# Fitting a minibinder to a GIY-YIG domain protein

Target, a GIY-YIG domain-containing protein from Halomonadaceae: MALTTTTWYLYLLECRRGTYVGITNDLTKRYQAHRTGKGARYTRAHPPTALLGAQPFPDRATASQAEYRLKQRTPDQKRHWARQWPVEGWHPESE

Starting minibinder, 63 residues: MSKEEQILAKKIRIKRLIILLKEFIREYAKNPGAMSLKDFMEIKSDFENLIRELKKQIKELEQ

In silico complex, binder last:
Amino acid sequence: MALTTTTWYLYLLECRRGTYVGITNDLTKRYQAHRTGKGARYTRAHPPTALLGAQPFPDRATASQAEYRLKQRTPDQKRHWARQWPVEGWHPESE
Amino acid sequence: MSKEEQILAKKIRIKRLIILLKEFIREYAKNPGAMSLKDFMEIKSDFENLIRELKKQIKELEQ
């Protein structure tokens, strides 16, 4: 039995106030969870308005490490990072 | 992709994962309050398990 290979994403959300950093293996599902108040405490209080960027990783371990690093950056640095990882062709309701 | 190419790719990935894991451990040691010990241990274990699985896959290809 081999582990299945699944792309993980480190992503940045624009919220009504501030931004939110997270990781997921399904951008659409995770974004919808944030929109419906089921994603995180912060995004429940400050609902997301856009997905600003998402960087792919080959596994959860590397995505988690990158998440740890990104969370320590300033808001301007996070937005700069997101501009390097556009989500072209992605829509919040894509399957 | 040949067996030899698959083995090489996995070895390169293992090398990169070890480097990243060492960096992660160093970063946590410098700022242990940025993440709970439980979360740190989980991510560390994820790296170790992935490295172990890749090594197993290399051995299977080398039979």

The site centres on a target helix bearing Arg60, Ala61, Thr62, Ser64, Gln65, Tyr68, Arg69 and Gln72. Target loops add Pro58, Asp59 and Met1 through Thr4. The binder faces this surface with two helices and their connecting loop.

Every structure and binding outcome here comes from computation, not measurement. Each step mutates the best design so far and is compared with it. Residues below belong to the binder unless marked as the target's.

## The two helices along the site

Problem 1. Glu27Trp in helix 1 comes with Ile43Leu and Gln57Phe in helix 2. Glu27 forms a salt bridge with target Arg69, Ile43 rests on target Ser64, and Gln57 has no lasting partner. How does the trio fare?

Solution. It ranks lower and is dropped. No reliable binding position emerges, and the three effects cannot be separated.

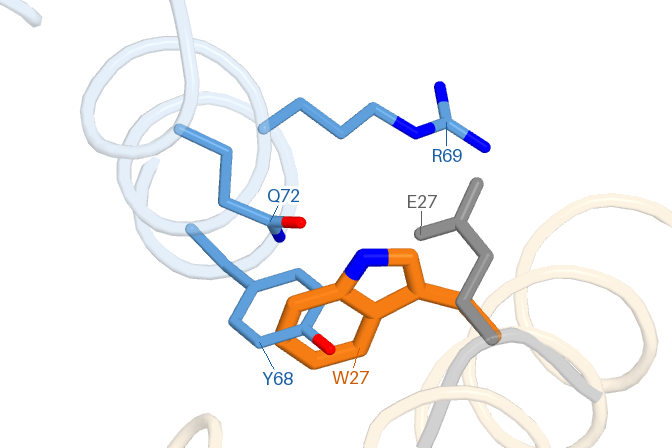
Glu27Trp, overlaid on the earlier pose, with the old side chain gray, the new one orange, and target Tyr68, Arg69 and Gln72 blue. Dashes in these pictures mark polar contacts in a single prediction; a bond that most other predictions lack is treated as absent in the text.

Problem 2. Leu50, in helix 2, lies against target Asp59. What does Leu50His do?

Solution. Predicted affinity falls, and leucine stays. The variant's placement is uncertain; in the starting arrangement, this spot may suit a nonpolar side chain better than a polar ring.

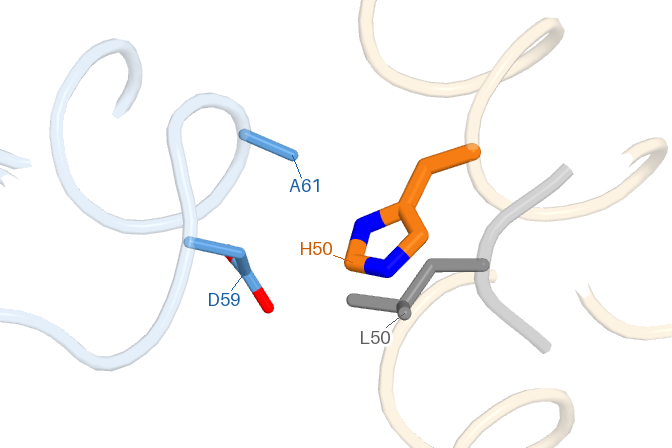
Leu50His beside target Asp59 and Ala61.

Problem 3. Glu27Phe replaces the helix 1 glutamate paired with target Arg69. How does it rank?

Solution. It is inferior by the score and is discarded, with no dependable pose. Both variants with an aromatic residue here rank lower, suggesting that the charge pair matters.

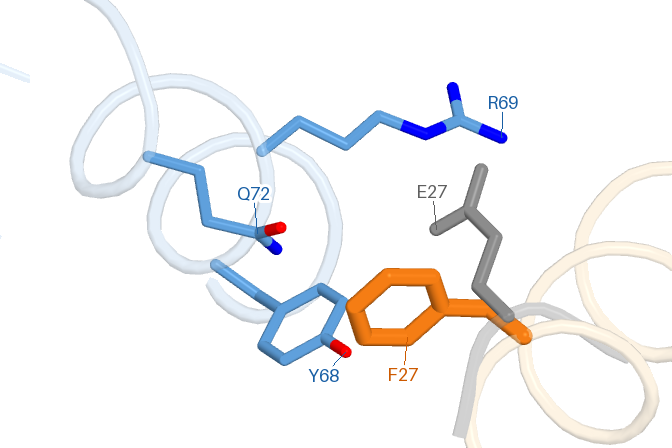
Glu27Phe, overlaid on the earlier pose, near target Tyr68, Arg69 and Gln72.

Problem 4. Asp46, in helix 2, pairs with target Arg60 and touches target Ala61. What follows from Asp46Glu?

Solution. The ranking is about the same, so aspartate remains. Glutamate keeps the salt bridge and packs against both target residues, so either acid seems to fit.

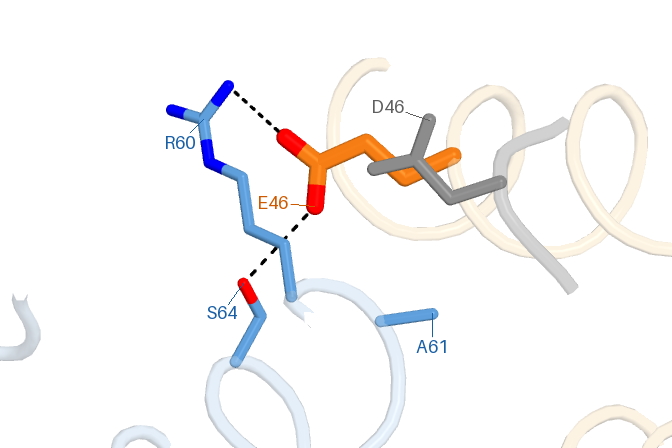
Asp46Glu with target Arg60, Ala61 and Ser64.

Problem 5. Leu17, in helix 1, only grazes target Asp59 and Thr62. What is the effect of Leu17Val?

Solution. It is predicted to impair binding and is dropped. The variant cannot be placed reliably. Such faint contacts explain little, though valine's lower helix propensity may contribute.

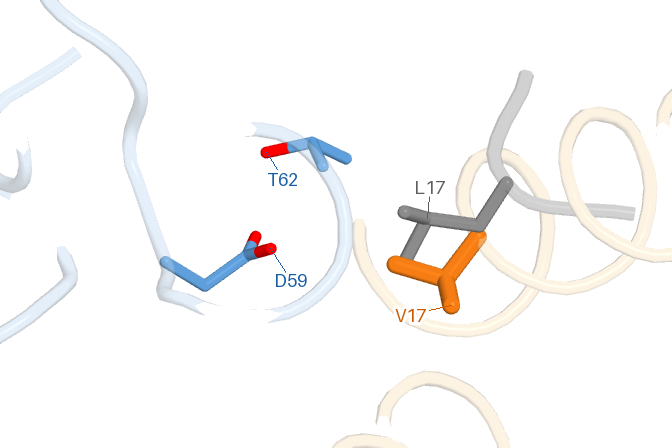
Leu17Val near target Asp59 and Thr62.

## The face of helix 2

Problem 6. Glu42Asp, Phe47Val and Leu50His arrive together. Glu42 pairs with target Arg60, Phe47 covers target Ala61, Thr62 and Gln65, and Leu50 meets target Asp59. What happens?

Solution. Predicted affinity is roughly unchanged, and the starting design stays. The binder sits differently: Asp42 has no regular partner, while Val47 touches target Gln72 and His50 hydrogen-bonds to it. This says little about how these residues suit the original pose.

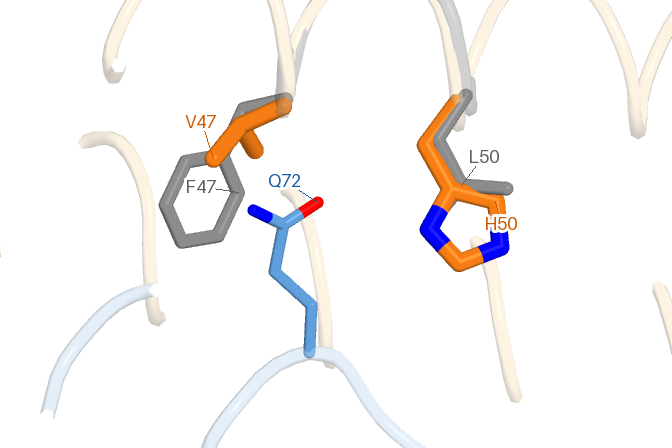
Phe47Val and Leu50His near target Gln72, with the old binder overlaid on the new pose.

Problem 7. Ile43 leans on target Ser64. How does Ile43Asn compare?

Solution. It ranks lower and is set aside. No convincing pose appears; a polar amide may be a poor substitute for nonpolar packing here.

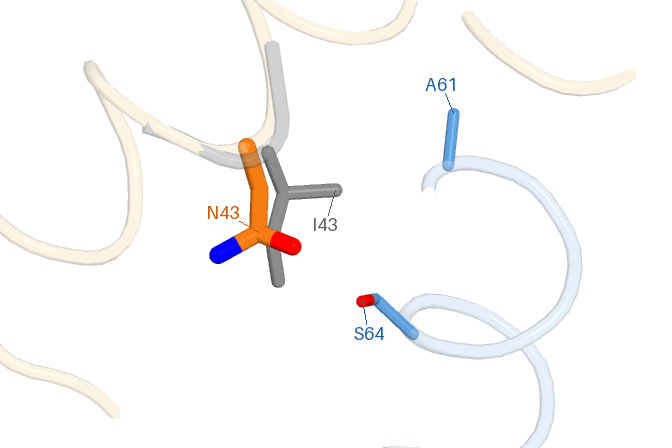
Ile43Asn, overlaid on the earlier pose, by target Ala61 and Ser64.

Problem 8. What about Ile43Val, at the same contact with target Ser64?

Solution. The two designs rank about level, so isoleucine stays. Valine still reaches target Ser64, suggesting that nonpolar character matters more than exact size.

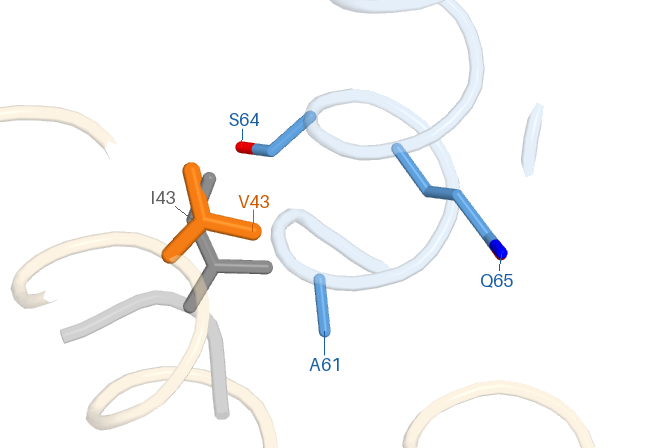
Ile43Val with target Ala61, Ser64 and Gln65.

## Around target Gln65 and the target loops

Problem 9. Leu20, in helix 1, shares a backbone hydrogen bond with target Gln65. What does Leu20Asn bring?

Solution. Predicted affinity rises, making this the best design so far. The hydrogen bond persists, and Ala34 gains contact with target Gln72. An amide may suit the polar surroundings better than leucine does.

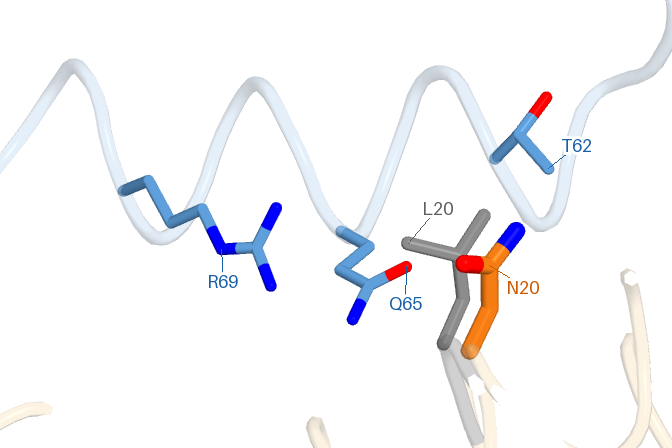
Leu20Asn among target Thr62, Gln65 and Arg69.

Problem 10. Asn20Ser shortens that same partner of target Gln65. How does it fare?

Solution. It is predicted to diminish binding, so Asn20 is kept. Serine also makes the backbone bond, which therefore cannot explain the ranking. Asparagine may offer a better combination of reach and polarity.

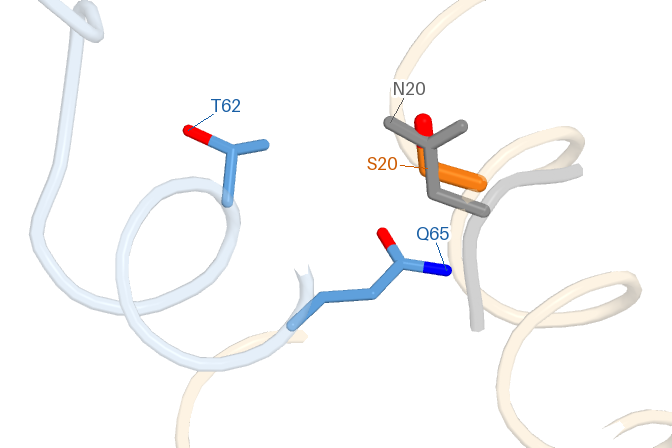
Asn20Ser beside target Thr62 and Gln65.

Problem 11. Glu53, in helix 2, touches target Leu3. What does removing its charge with Glu53Gln do?

Solution. The ranking hardly moves, and the mutation is not kept. Gln53 makes no persistent contact, so the glutamate's contact seems dispensable.

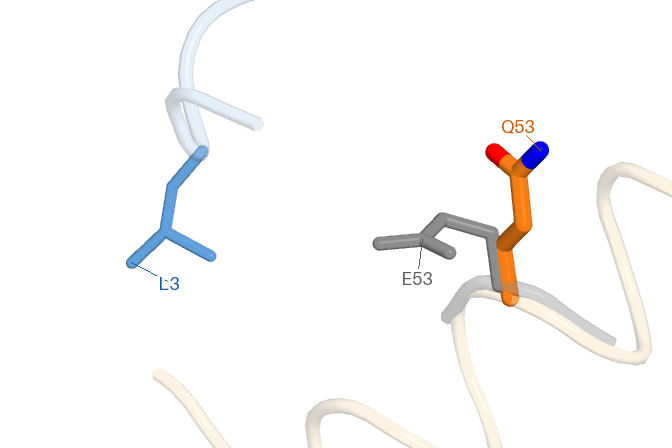
Glu53Gln near target Leu3.

Problem 12. Glu23, in helix 1, currently just brushes target Gln65 and Arg69. How does Glu23Leu rank?

Solution. It ranks far lower and is rejected. No trustworthy pose results. Glu23 pairs with target Arg69 in the starting design, so its charge may matter even when the modelled contact is faint.

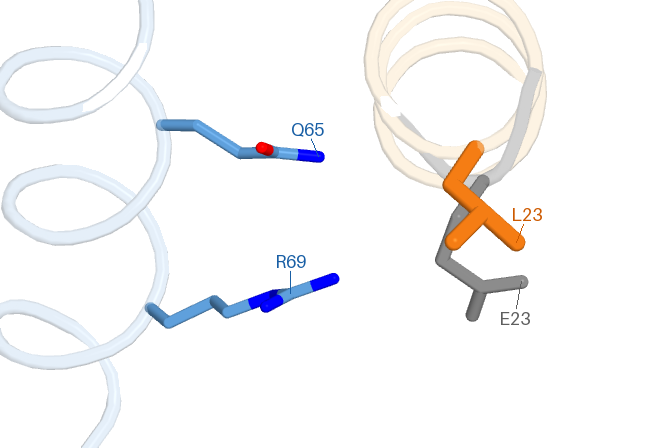
Glu23Leu with target Gln65 and Arg69.

Problem 13. Arg13, in helix 1, forms a salt bridge with target Asp59. What follows from Arg13Tyr?

Solution. The mutation is predicted to boost binding and is carried forward. Tyr13 hydrogen-bonds to target Asp59 and lies against target Pro58. Ring packing plus a polar bond apparently outweighs the charge pair.

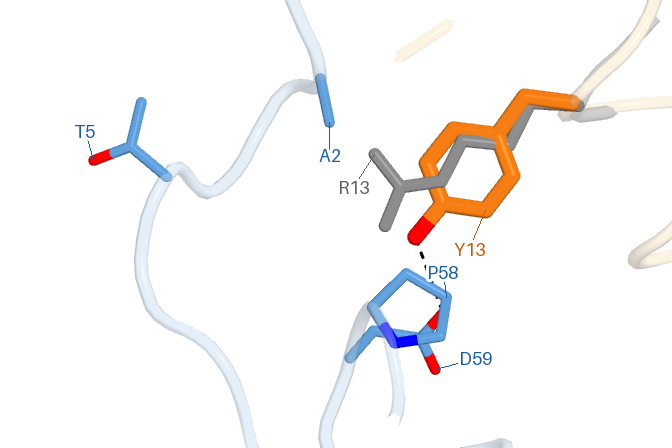
Arg13Tyr with target Ala2, Thr5, Pro58 and Asp59.

Problem 14. Phe47, in helix 2, spans target Ala61, Thr62 and Gln65. What does Phe47Met do?

Solution. Predicted affinity falls sharply, and phenylalanine stays. Methionine reaches only target Ala61. Glu23 also loses a salt bridge to target Arg69, and Asp46 its contact with target Ala61. The broad, rigid ring probably helps seat both helices.

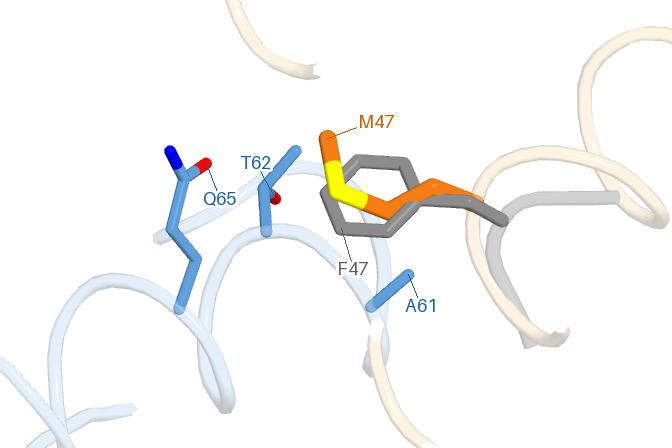
Phe47Met against target Ala61, Thr62 and Gln65.

## The flanks and the connecting loop

Problem 15. Gln6Met in helix 1 joins Ile43Val and Glu53Gln in helix 2. Gln6 has no regular partner, Ile43 meets target Ser64, and Glu53 touches target Leu3. How does the combination compare?

Solution. It is superior by the score, and all three are kept. Val43 still meets target Ser64, while Met6 and Gln53 lack stable contacts, leaving the gain unexplained. The two helix 2 mutations make little difference singly in earlier designs, but Gln6Met is not tested alone and cannot take the credit.

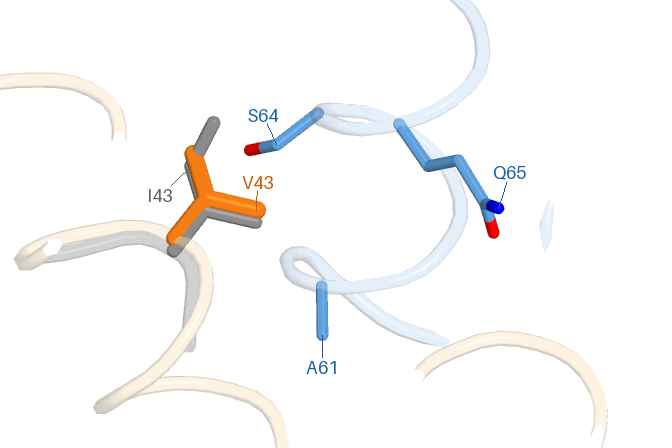
Ile43Val beside target Ala61, Ser64 and Gln65.

Problem 16. Tyr13Arg and Glu23Asp in helix 1 accompany Ala34Ser in the loop. Tyr13 hydrogen-bonds to target Asp59, Glu23 pairs with target Arg69, and Ala34 touches target Tyr68 and Gln72. What happens?

Solution. The variant ranks far lower and is dropped. Arg13 pairs with target Asp59, and Ser34 touches and hydrogen-bonds to target Tyr68. However, Asp23 only skims target Gln65 and Arg69, and Asn31 loses its hydrogen bonds to target Tyr68 and Gln72. Reversing step 13 and shortening the acid may both hurt, but no single cause is isolated.

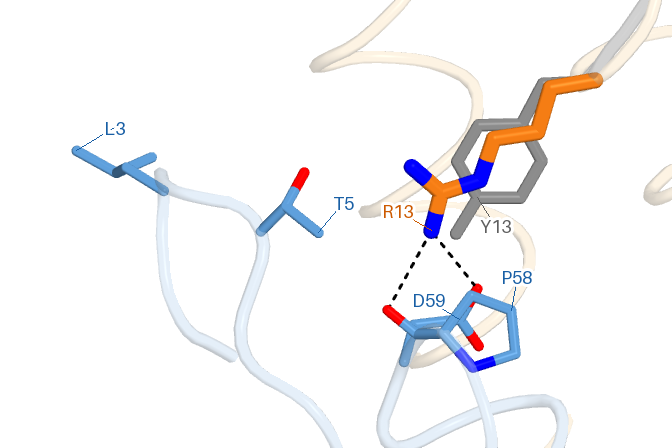
Tyr13Arg with target Leu3, Thr5, Pro58 and Asp59.

Problem 17. Ile18, in helix 1, has no consistent target contact, while Gln57, in helix 2, now rests on target Leu3. What do Ile18Glu and Gln57Glu do together?

Solution. Predicted affinity holds about steady, and neither is kept. Glu18 finds no lasting partner and Glu57 merely grazes target Thr4, suggesting that both positions are peripheral.

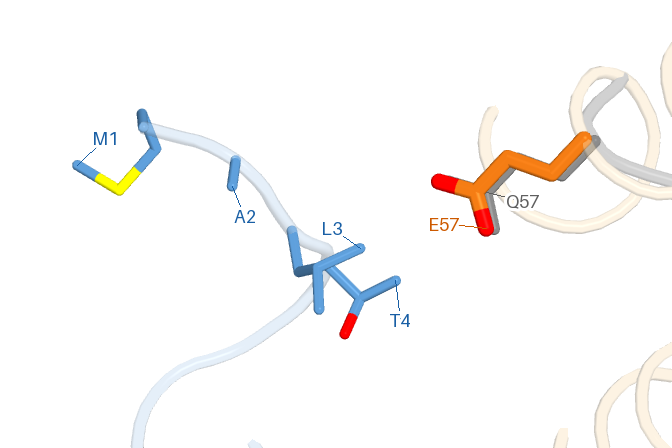
Gln57Glu near target Met1, Ala2, Leu3 and Thr4.

Problem 18. Ala34Gly alters the loop residue touching target Tyr68 and Gln72, and Lys56Arg alters a helix 2 residue without a regular partner. How does the pair fare?

Solution. It is predicted to improve binding, and both are kept. Neither new residue holds a target contact, but target Tyr68 gains packing from Glu27 and a backbone hydrogen bond with Tyr28. Glycine may let the loop and neighbouring helix settle differently, although Arg56 could also contribute.

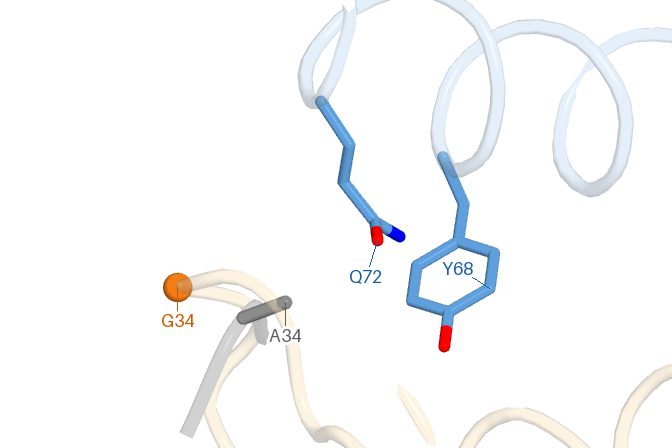
Ala34Gly beside target Tyr68 and Gln72.

## The whole interface

Step 18 gives the best design overall, which ranks far higher than the start and has a confidently predicted interface. It carries Gln6Met, Arg13Tyr, Leu20Asn, Ala34Gly, Ile43Val, Glu53Gln and Lys56Arg.

Final sequence: MSKEEMILAKKIYIKRLIINLKEFIREYAKNPGGMSLKDFMEVKSDFENLIRQLKRQIKELEQ

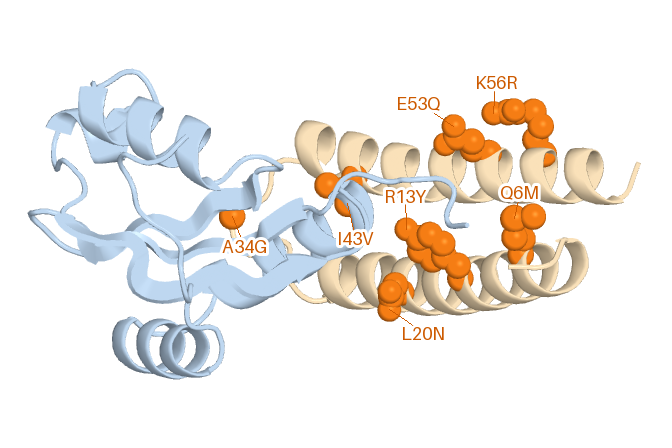
The final complex, with the target pale blue, the binder pale orange, and side chains that differ from the start as orange spheres.

On helix 1, the predictions favor tyrosine at 13 against target Pro58 and Asp59, asparagine at 20 beside target Gln65, and glutamates at 23 and 27 paired with target Arg69. Phe24, Glu27, Tyr28, Asn31 and Met35 gather around target Tyr68, with Asn31 also hydrogen-bonding to target Gln72.

On helix 2, they favor phenylalanine at 47 across target Ala61, Thr62 and Gln65, and either acid at 46 for target Arg60. Isoleucine or valine suits position 43 against target Ser64, and leucine suits 50 against target Asp59. In the final model, Met6 also touches target Met1, and Gln53 and Leu54 touch target Leu3. Met6, Gly34 and Arg56 are supported only as parts of combinations.

In this pose, the predictions argue against replacing the glutamates at 23 or 27 with nonpolar residues, putting polar residues at 43 or 50, shortening Leu17 or Asn20, or giving up the ring at 47.